The target is a polyketide cyclase / dehydrase and lipid transport protein from Amycolatopsis.

Target sequence: MLRQGVTRSIGIAARPADVVAFVADPETMPRYAPEFAKSVTPSGAAWVAETSRGTLQVSPVVAAAAGTVDFHLTAADGSVTVAHTRTFANGDGAEFVFTLLLPESAAADVLADQGRVLEVELARLKELLETS

Starting nanobody, numbered sequentially along the chain: QVQLQESGGGLVQPGGSLRLSCAASGDISSMLSMGWYRQAPGHQRELVAVKYIGTKPEYTESVKGRFTISRDNARKMVYLQMNSLKPEDTAVYYCNAKAPYEGYLPRPPRRYWGQGTQVTVSS

Modelled complex:
């Protein structure tokens, strides 16, 4: 059964490796995604995020050479959602791609709202990573 | 393994300035972040300033425009310039470094803390 993908991307005037390094640290999430993550703090071998959807364990899976950072988000009931990211070269800078997979049952307005939130979050990420 | 040692704290009048220094025992150019935290008696340790690799420095709201973080990788130093000091800035100030992540399944990176330096702002 297919889930519904919501994908957004943005060009960032920064080195791809710097984008990956920043994103791979879950503690940076509240800086660009405060609507989702109120706080992210270390807890043992992983991180704990206080989010709009409750407390989640965050476990990144990083393949830096491929530019991927996938966040495994584990809820209290043990269910796992994965947020997928990829960074690759775009001219002298980077292109950052973010994909969420929502349930088949998700309503069209939920998908549209998620897309708008991602656009705002990616714009904040761009601003943090670009030096003036 | 990196050791951090703060210096430059002291007693200062309101409106005064101090420059805190953090000497590192090893290379700091590859650290994911360098920053300063502070803790007043009876309060939680709070972020003051942080600089992640590749980004602008970021400051807690109460110190924006007054404090400046900087670093000198060649001398293995991190600084916090504190201007227009107020009594509410009184705290122990800690230098912090966060090591880069490593591997396919990274764990929270090693954090290095200094011993702290006291800053007291009183009339």

All structures and binding outcomes described here are computational predictions, and none has been measured.

The first design makes the replacement Y101R in the binder's CDR3, exchanging an aromatic ring for a positive charge. The starting nanobody cannot be placed reliably on the target, so what Tyr101 touches is unknown. Predicted binding is weaker than for the start. The variant's placement is just as uncertain, leaving no contacts to explain the result, and the starting sequence remains the current lead.

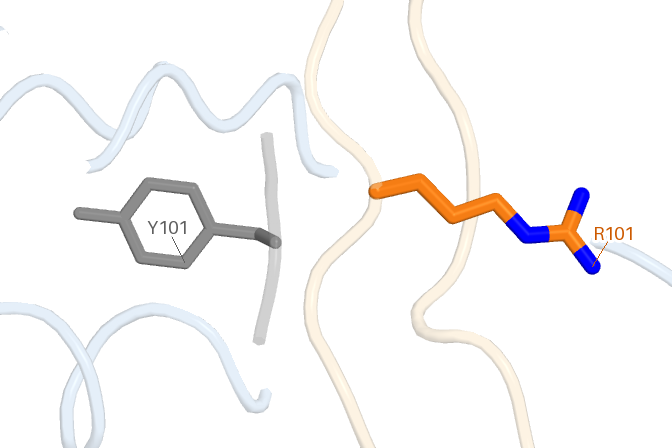
Y101R, with the old binder laid onto the new pose, the old side chain in gray and the new one in orange; target residues are blue in the close-ups, but none is near enough to appear here. In every panel, a dashed line is a polar contact in that particular model; the text goes by what most predictions agree on, which may be fewer bonds.

K56M+Y104L removes a positive charge from CDR2 and an aromatic ring from CDR3, putting aliphatic side chains at both positions. Neither Lys56 nor Tyr104 has dependable contacts in the current lead. Computed binding goes down. The pose is still unresolved and the effects of the two replacements cannot be separated, so neither is kept.

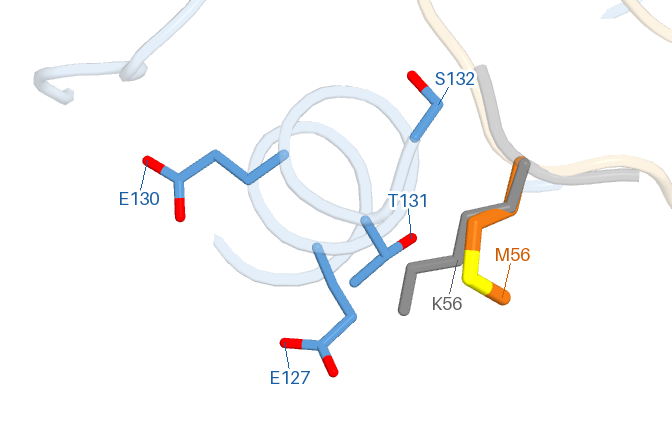
K56M, shown with target residues Glu127, Glu130, Thr131 and Ser132.

E58V replaces the acidic Glu58 of CDR2, whose partners are likewise unknown, with a small branched hydrophobic residue. Predicted binding is reduced, and the glutamate stays. Its charge may be useful, but there is no trustworthy pose against which to check that idea.

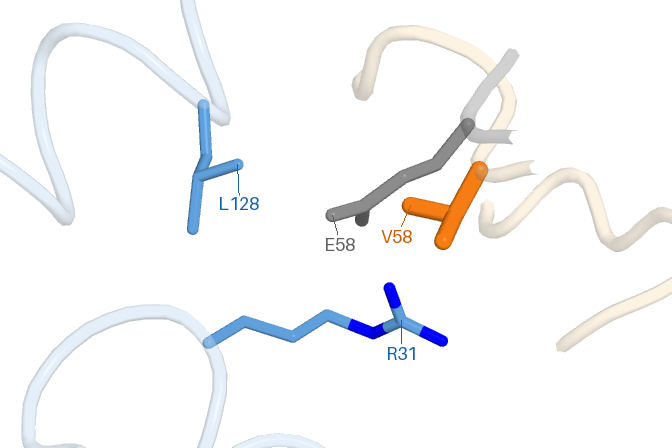
E58V, shown with target residues Arg31 and Leu128.

L32R+Y52F puts a charge in place of the hydrophobic Leu32 in CDR1 and takes the hydroxyl off Tyr52 in CDR2. No contacts can be assigned to either original residue. The pair gives weaker predicted binding and is dropped. With the placement still uncertain, either the added charge or the missing hydroxyl could be responsible.

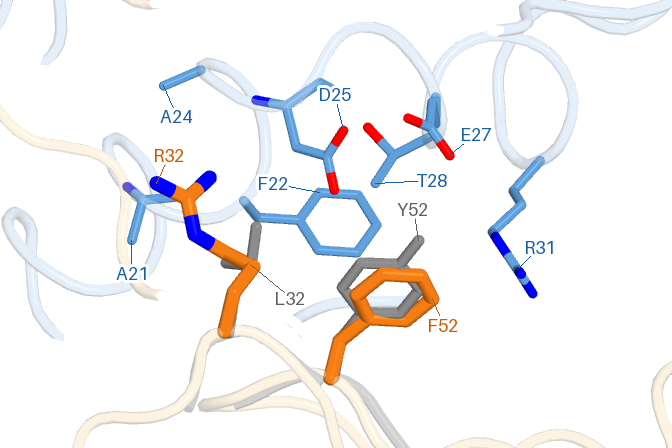
L32R+Y52F, with target residues including Ala21, Phe22, Asp25 and Thr28.

K98R keeps a positive charge at the base of CDR3 but carries it on a longer, broader side chain. The surroundings of Lys98 are undefined in the current lead. Computed binding goes down, and Lys98 is retained. No reliable structure emerges to explain why, though the result shows that preserving charge does not guarantee a neutral replacement.

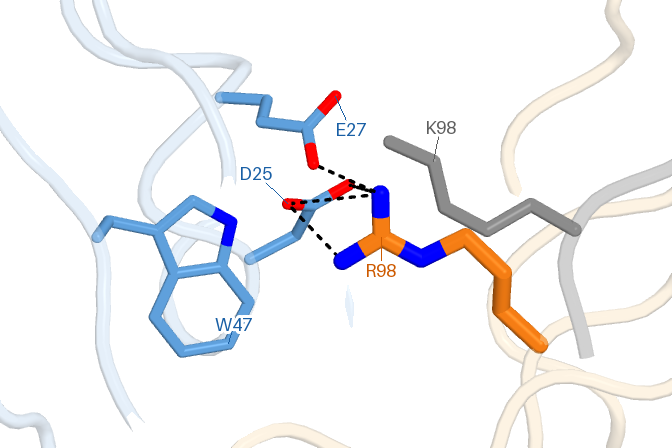
K98R, shown with target residues Asp25, Glu27 and Trp47.

I53T exchanges Ile53 in CDR2, also without assignable contacts, for a smaller and more polar residue that is similarly branched. Predicted binding is improved, and the nanobody now settles into a pose clear enough to interpret. Thr53 only grazes the target's Asp18. A hydroxyl may be easier to accommodate than a hydrocarbon beside that acid, but so slight a contact does not really explain the gain. This design becomes the current lead.

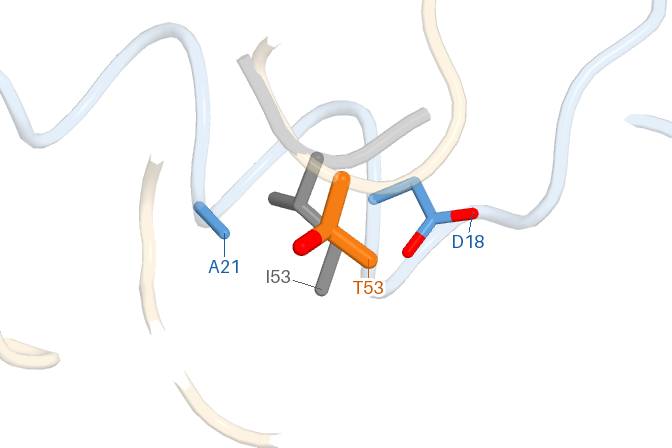
I53T, shown with target residues Asp18 and Ala21.

Built on that lead, T55V+K56R alters two neighbors in CDR2. Thr55 rests against the target's Phe22, while Lys56 forms a salt bridge with the target's Glu127 and lies against its Thr131. Computed binding goes up.

Val55 keeps the contact with Phe22 and also reaches the target's Leu128. Valine has nearly the shape of threonine, with a methyl in place of the hydroxyl, which probably suits these hydrophobic helix residues. Arg56 retains the salt bridge and the Thr131 contact, and it adds hydrogen bonds to the target: to Thr131, through its own backbone to Arg31, and backbone to backbone with Leu128. Either replacement could account for the gain, and both join Thr53 in the current lead.

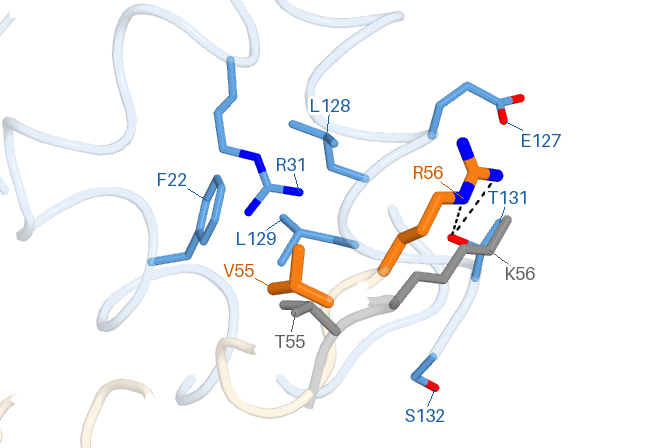
T55V+K56R, with target residues including Phe22, Arg31, Glu127, Leu128 and Thr131.

G103D adds an acidic side chain in CDR3, where Gly103 only brushes the target's Val62. Predicted binding is weaker than for the current lead. Asp103 lies against the target's Ala63 and hydrogen-bonds to the backbone of Ala64, and the binder's Tyr104 also meets Ala63. Further along the loop, however, Leu105, Pro106 and Pro108 lose their respective contacts with the target's Val61, Val62 and Ala46. In this sequence, the new bond seems to come at the expense of the loop's fit against the target's strands, and the replacement is not kept.

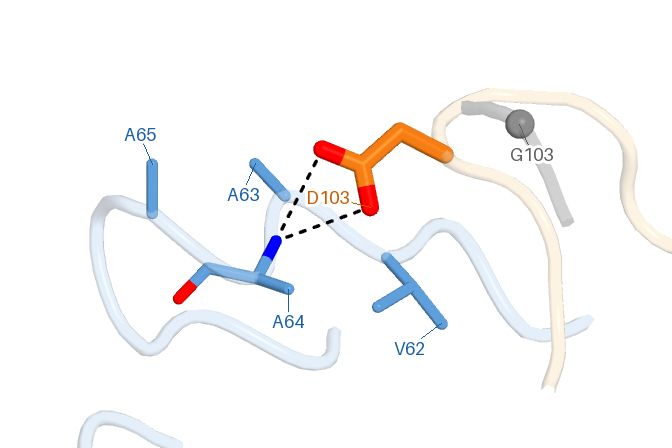
G103D, shown with target residues Val62, Ala63, Ala64 and Ala65.

G103N+R107V places a neutral amide at the same glycine beside the target's Val62, and shortens Arg107, which leans on the target's Ala45. Computed binding goes down sharply, and the complex no longer has a dependable pose. Losing glycine's flexibility or arginine's reach and charge might unsettle CDR3, but the two effects cannot be told apart. The current lead stands.

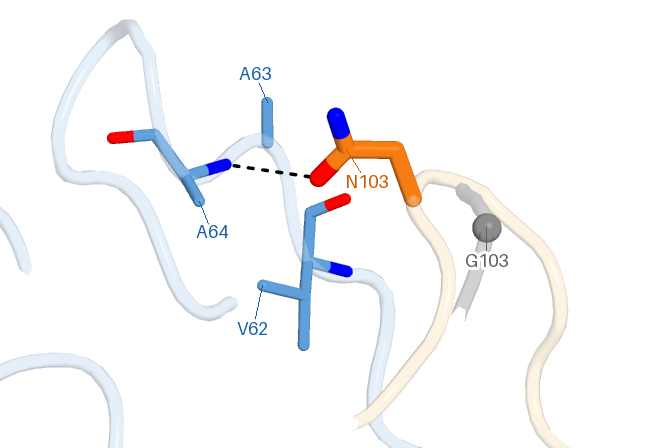
G103N, shown with target residues Val62, Ala63 and Ala64.

P108S replaces a CDR3 proline that nestles among the target's Pro42, Ala45, Ala46 and Trp47. Predicted binding is greatly reduced, and the nanobody's placement becomes uncertain. Proline offers a nonpolar ring to this largely hydrophobic patch and also restricts the backbone. A small polar serine does neither, which is a likely reason for the loss. Pro108 stays.

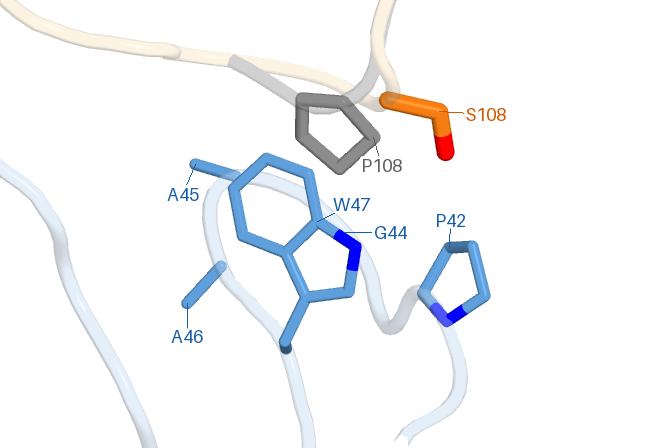
P108S, shown with target residues Pro42, Gly44, Ala45, Ala46 and Trp47.

L32Y+R56Y introduces tyrosines into CDR1 and CDR2. Leu32 sits against the target's Ala21 and Asp25, and Arg56 makes its salt bridge to Glu127 along with hydrogen bonds to Arg31, Leu128 and Thr131. The design has much weaker predicted binding and is set aside. Its pose is too uncertain to show new contacts. Tyrosine cannot supply the salt bridge at position 56 and may be too bulky at position 32, but neither effect is isolated.

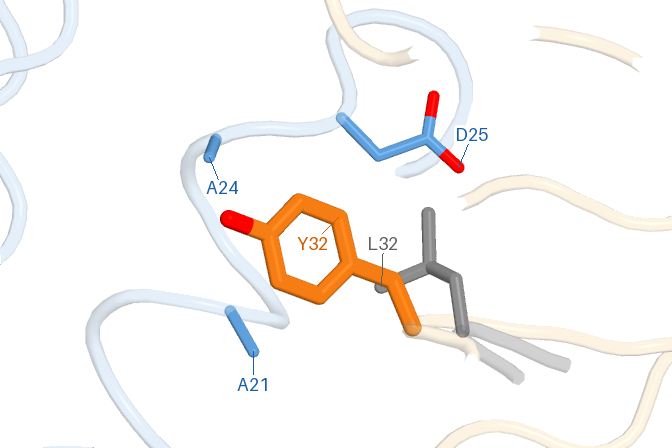
L32Y, shown with target residues Ala21, Ala24 and Asp25.

Y101M swaps the ring of Tyr101, which contacts the target's Ala24, for a flexible, unbranched hydrophobic chain. Computed binding goes up by a large margin. Met101 lies against the target's Asp25 and Trp47 instead. Methionine often pairs well with aromatic rings, and it can probably bend toward the tryptophan in a way the rigid tyrosine cannot. Arginine, also long and flexible, lowered predicted binding in the starting sequence, so nonpolar character may matter too. Met101 is carried forward in the current lead.

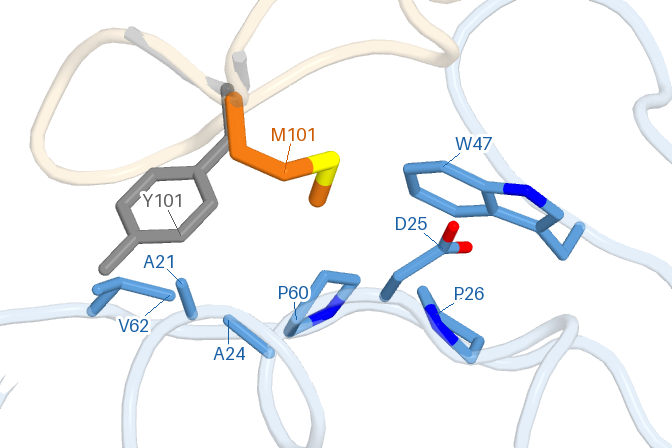
Y101M, with target residues including Ala24, Asp25, Trp47 and Val62.

G103I puts a bulky, branched side chain on Gly103, which still has only a glancing contact with the target's Val62. Predicted binding is much weaker, and the design is discarded. Ile103 scarcely reaches the target's Val62 and Ala64, while the binder's Tyr104 and Leu105 both come away from Val61. Isoleucine may constrain the loop's backbone unfavorably while burying little surface in return.

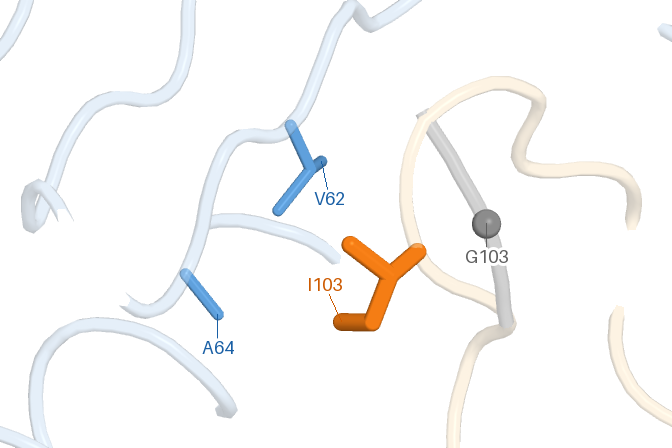
G103I, shown with target residues Val62 and Ala64.

Y104N trades an aromatic side chain for a small amide. Tyr104 rests on the target's Val61, and its backbone hydrogen-bonds to that of Val62. Predicted binding is essentially unchanged. Asn104 gives up the Val61 contact but preserves the backbone bond, suggesting that the main chain matters more here than the ring. With no clear gain, the current lead keeps Tyr104.

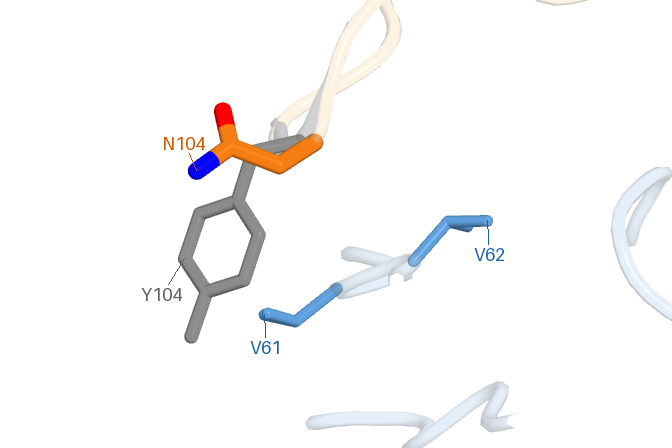
Y104N, shown with target residues Val61 and Val62.

G103D is now made in the lead containing Met101, again replacing the glycine that skims the target's Val62. Predicted binding is stronger. Asp103 hydrogen-bonds to the backbone of the target's Ala64, an interaction well suited to a short carboxylate side chain. The binder's Leu105 again loses contact with the target's Val61, but this time Pro106 and Pro108 keep their partners.

The two designs testing G103D differ only at position 101, so the value of the aspartate depends on that neighbor. Methionine plausibly lets the loop make the bond without displacing its prolines. This design becomes the current lead.

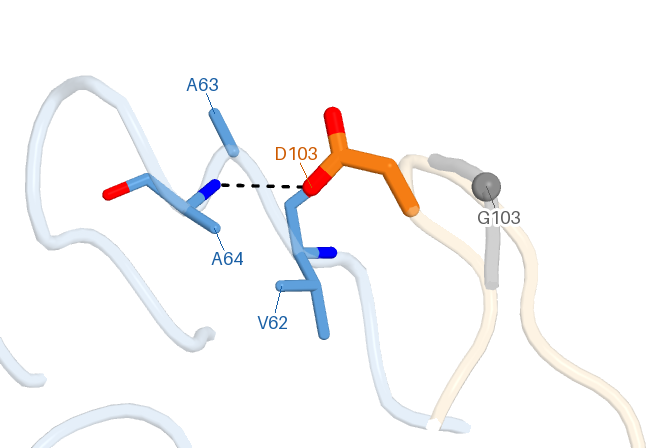
G103D, shown with target residues Val62, Ala63 and Ala64.

R56K+M101Y restores two starting residues. In the current lead, Arg56 engages the target's Arg31, Glu127 and Leu128, and Met101 touches its Asp25 and Trp47. Computed binding goes down steeply, so neither replacement is kept.

Lys56 merely rests against the target's Thr131, without the salt bridge or hydrogen bonds. Tyr101 meets the target's Ala21, Ala24, Val62 and Ala64 but misses Trp47. Elsewhere, Val55 separates from the target's Leu128 and Leu129, and Pro106 from its Pro60. Asp103 and Tyr104 contact the target's Ala63, as they did when Asp103 was first paired with Tyr101, which supports the idea that this combination shifts CDR3. How much of the loss belongs to each replacement is unresolved.

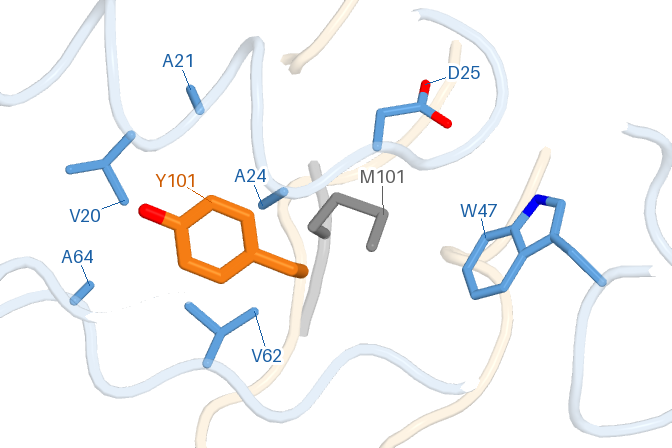
M101Y, with target residues including Ala21, Ala24, Asp25, Trp47, Val62 and Ala64.

The best design overall carries I53T+T55V+K56R+Y101M+G103D. Its predicted binding is far stronger than that of the start, and its interface is modeled with confidence.

Final sequence: QVQLQESGGGLVQPGGSLRLSCAASGDISSMLSMGWYRQAPGHQRELVAVKYTGVRPEYTESVKGRFTISRDNARKMVYLQMNSLKPEDTAVYYCNAKAPMEDYLPRPPRRYWGQGTQVTVSS

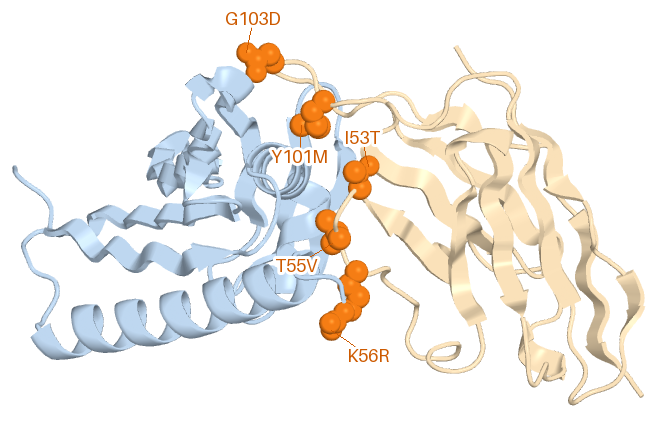
The whole final complex, with the target in pale blue, the binder in pale orange and the side chains that differ from the start as orange spheres.

The predictions favor a binder that covers two hydrophobic regions of this target and matches the charges around them. On the target's helices, the binder's Leu32 covers Ala21, Tyr52 lies against Phe22 and Thr28 while hydrogen-bonding to nearby Asp25, and a small nonpolar Val55 meets Phe22, Leu128 and Leu129. Threonine is preferred to isoleucine at binder position 53, although the contacts do not show why. On the target's strands, a flexible hydrophobic Met101 and a rigid Pro108 both engage Trp47, while Pro106 covers Pro60 and Val62. Binder position 104 bonds through its backbone and accepts either tyrosine or asparagine, and aspartate at 103 is favored with Met101 but not with Tyr101.

The favored charges are complementary. The binder's Arg56 pairs with the target's Glu127, Glu58 with Arg31, Lys98 with Asp25 and Glu27, and Arg111 with Glu27. The predictions argue against serine at binder position 108, isoleucine at 103 and, at least in the starting sequence, valine at 58 or arginine at 98 or 101. They also suggest caution with larger residues at 32 and uncharged ones at 56, though those were tested only alongside other replacements.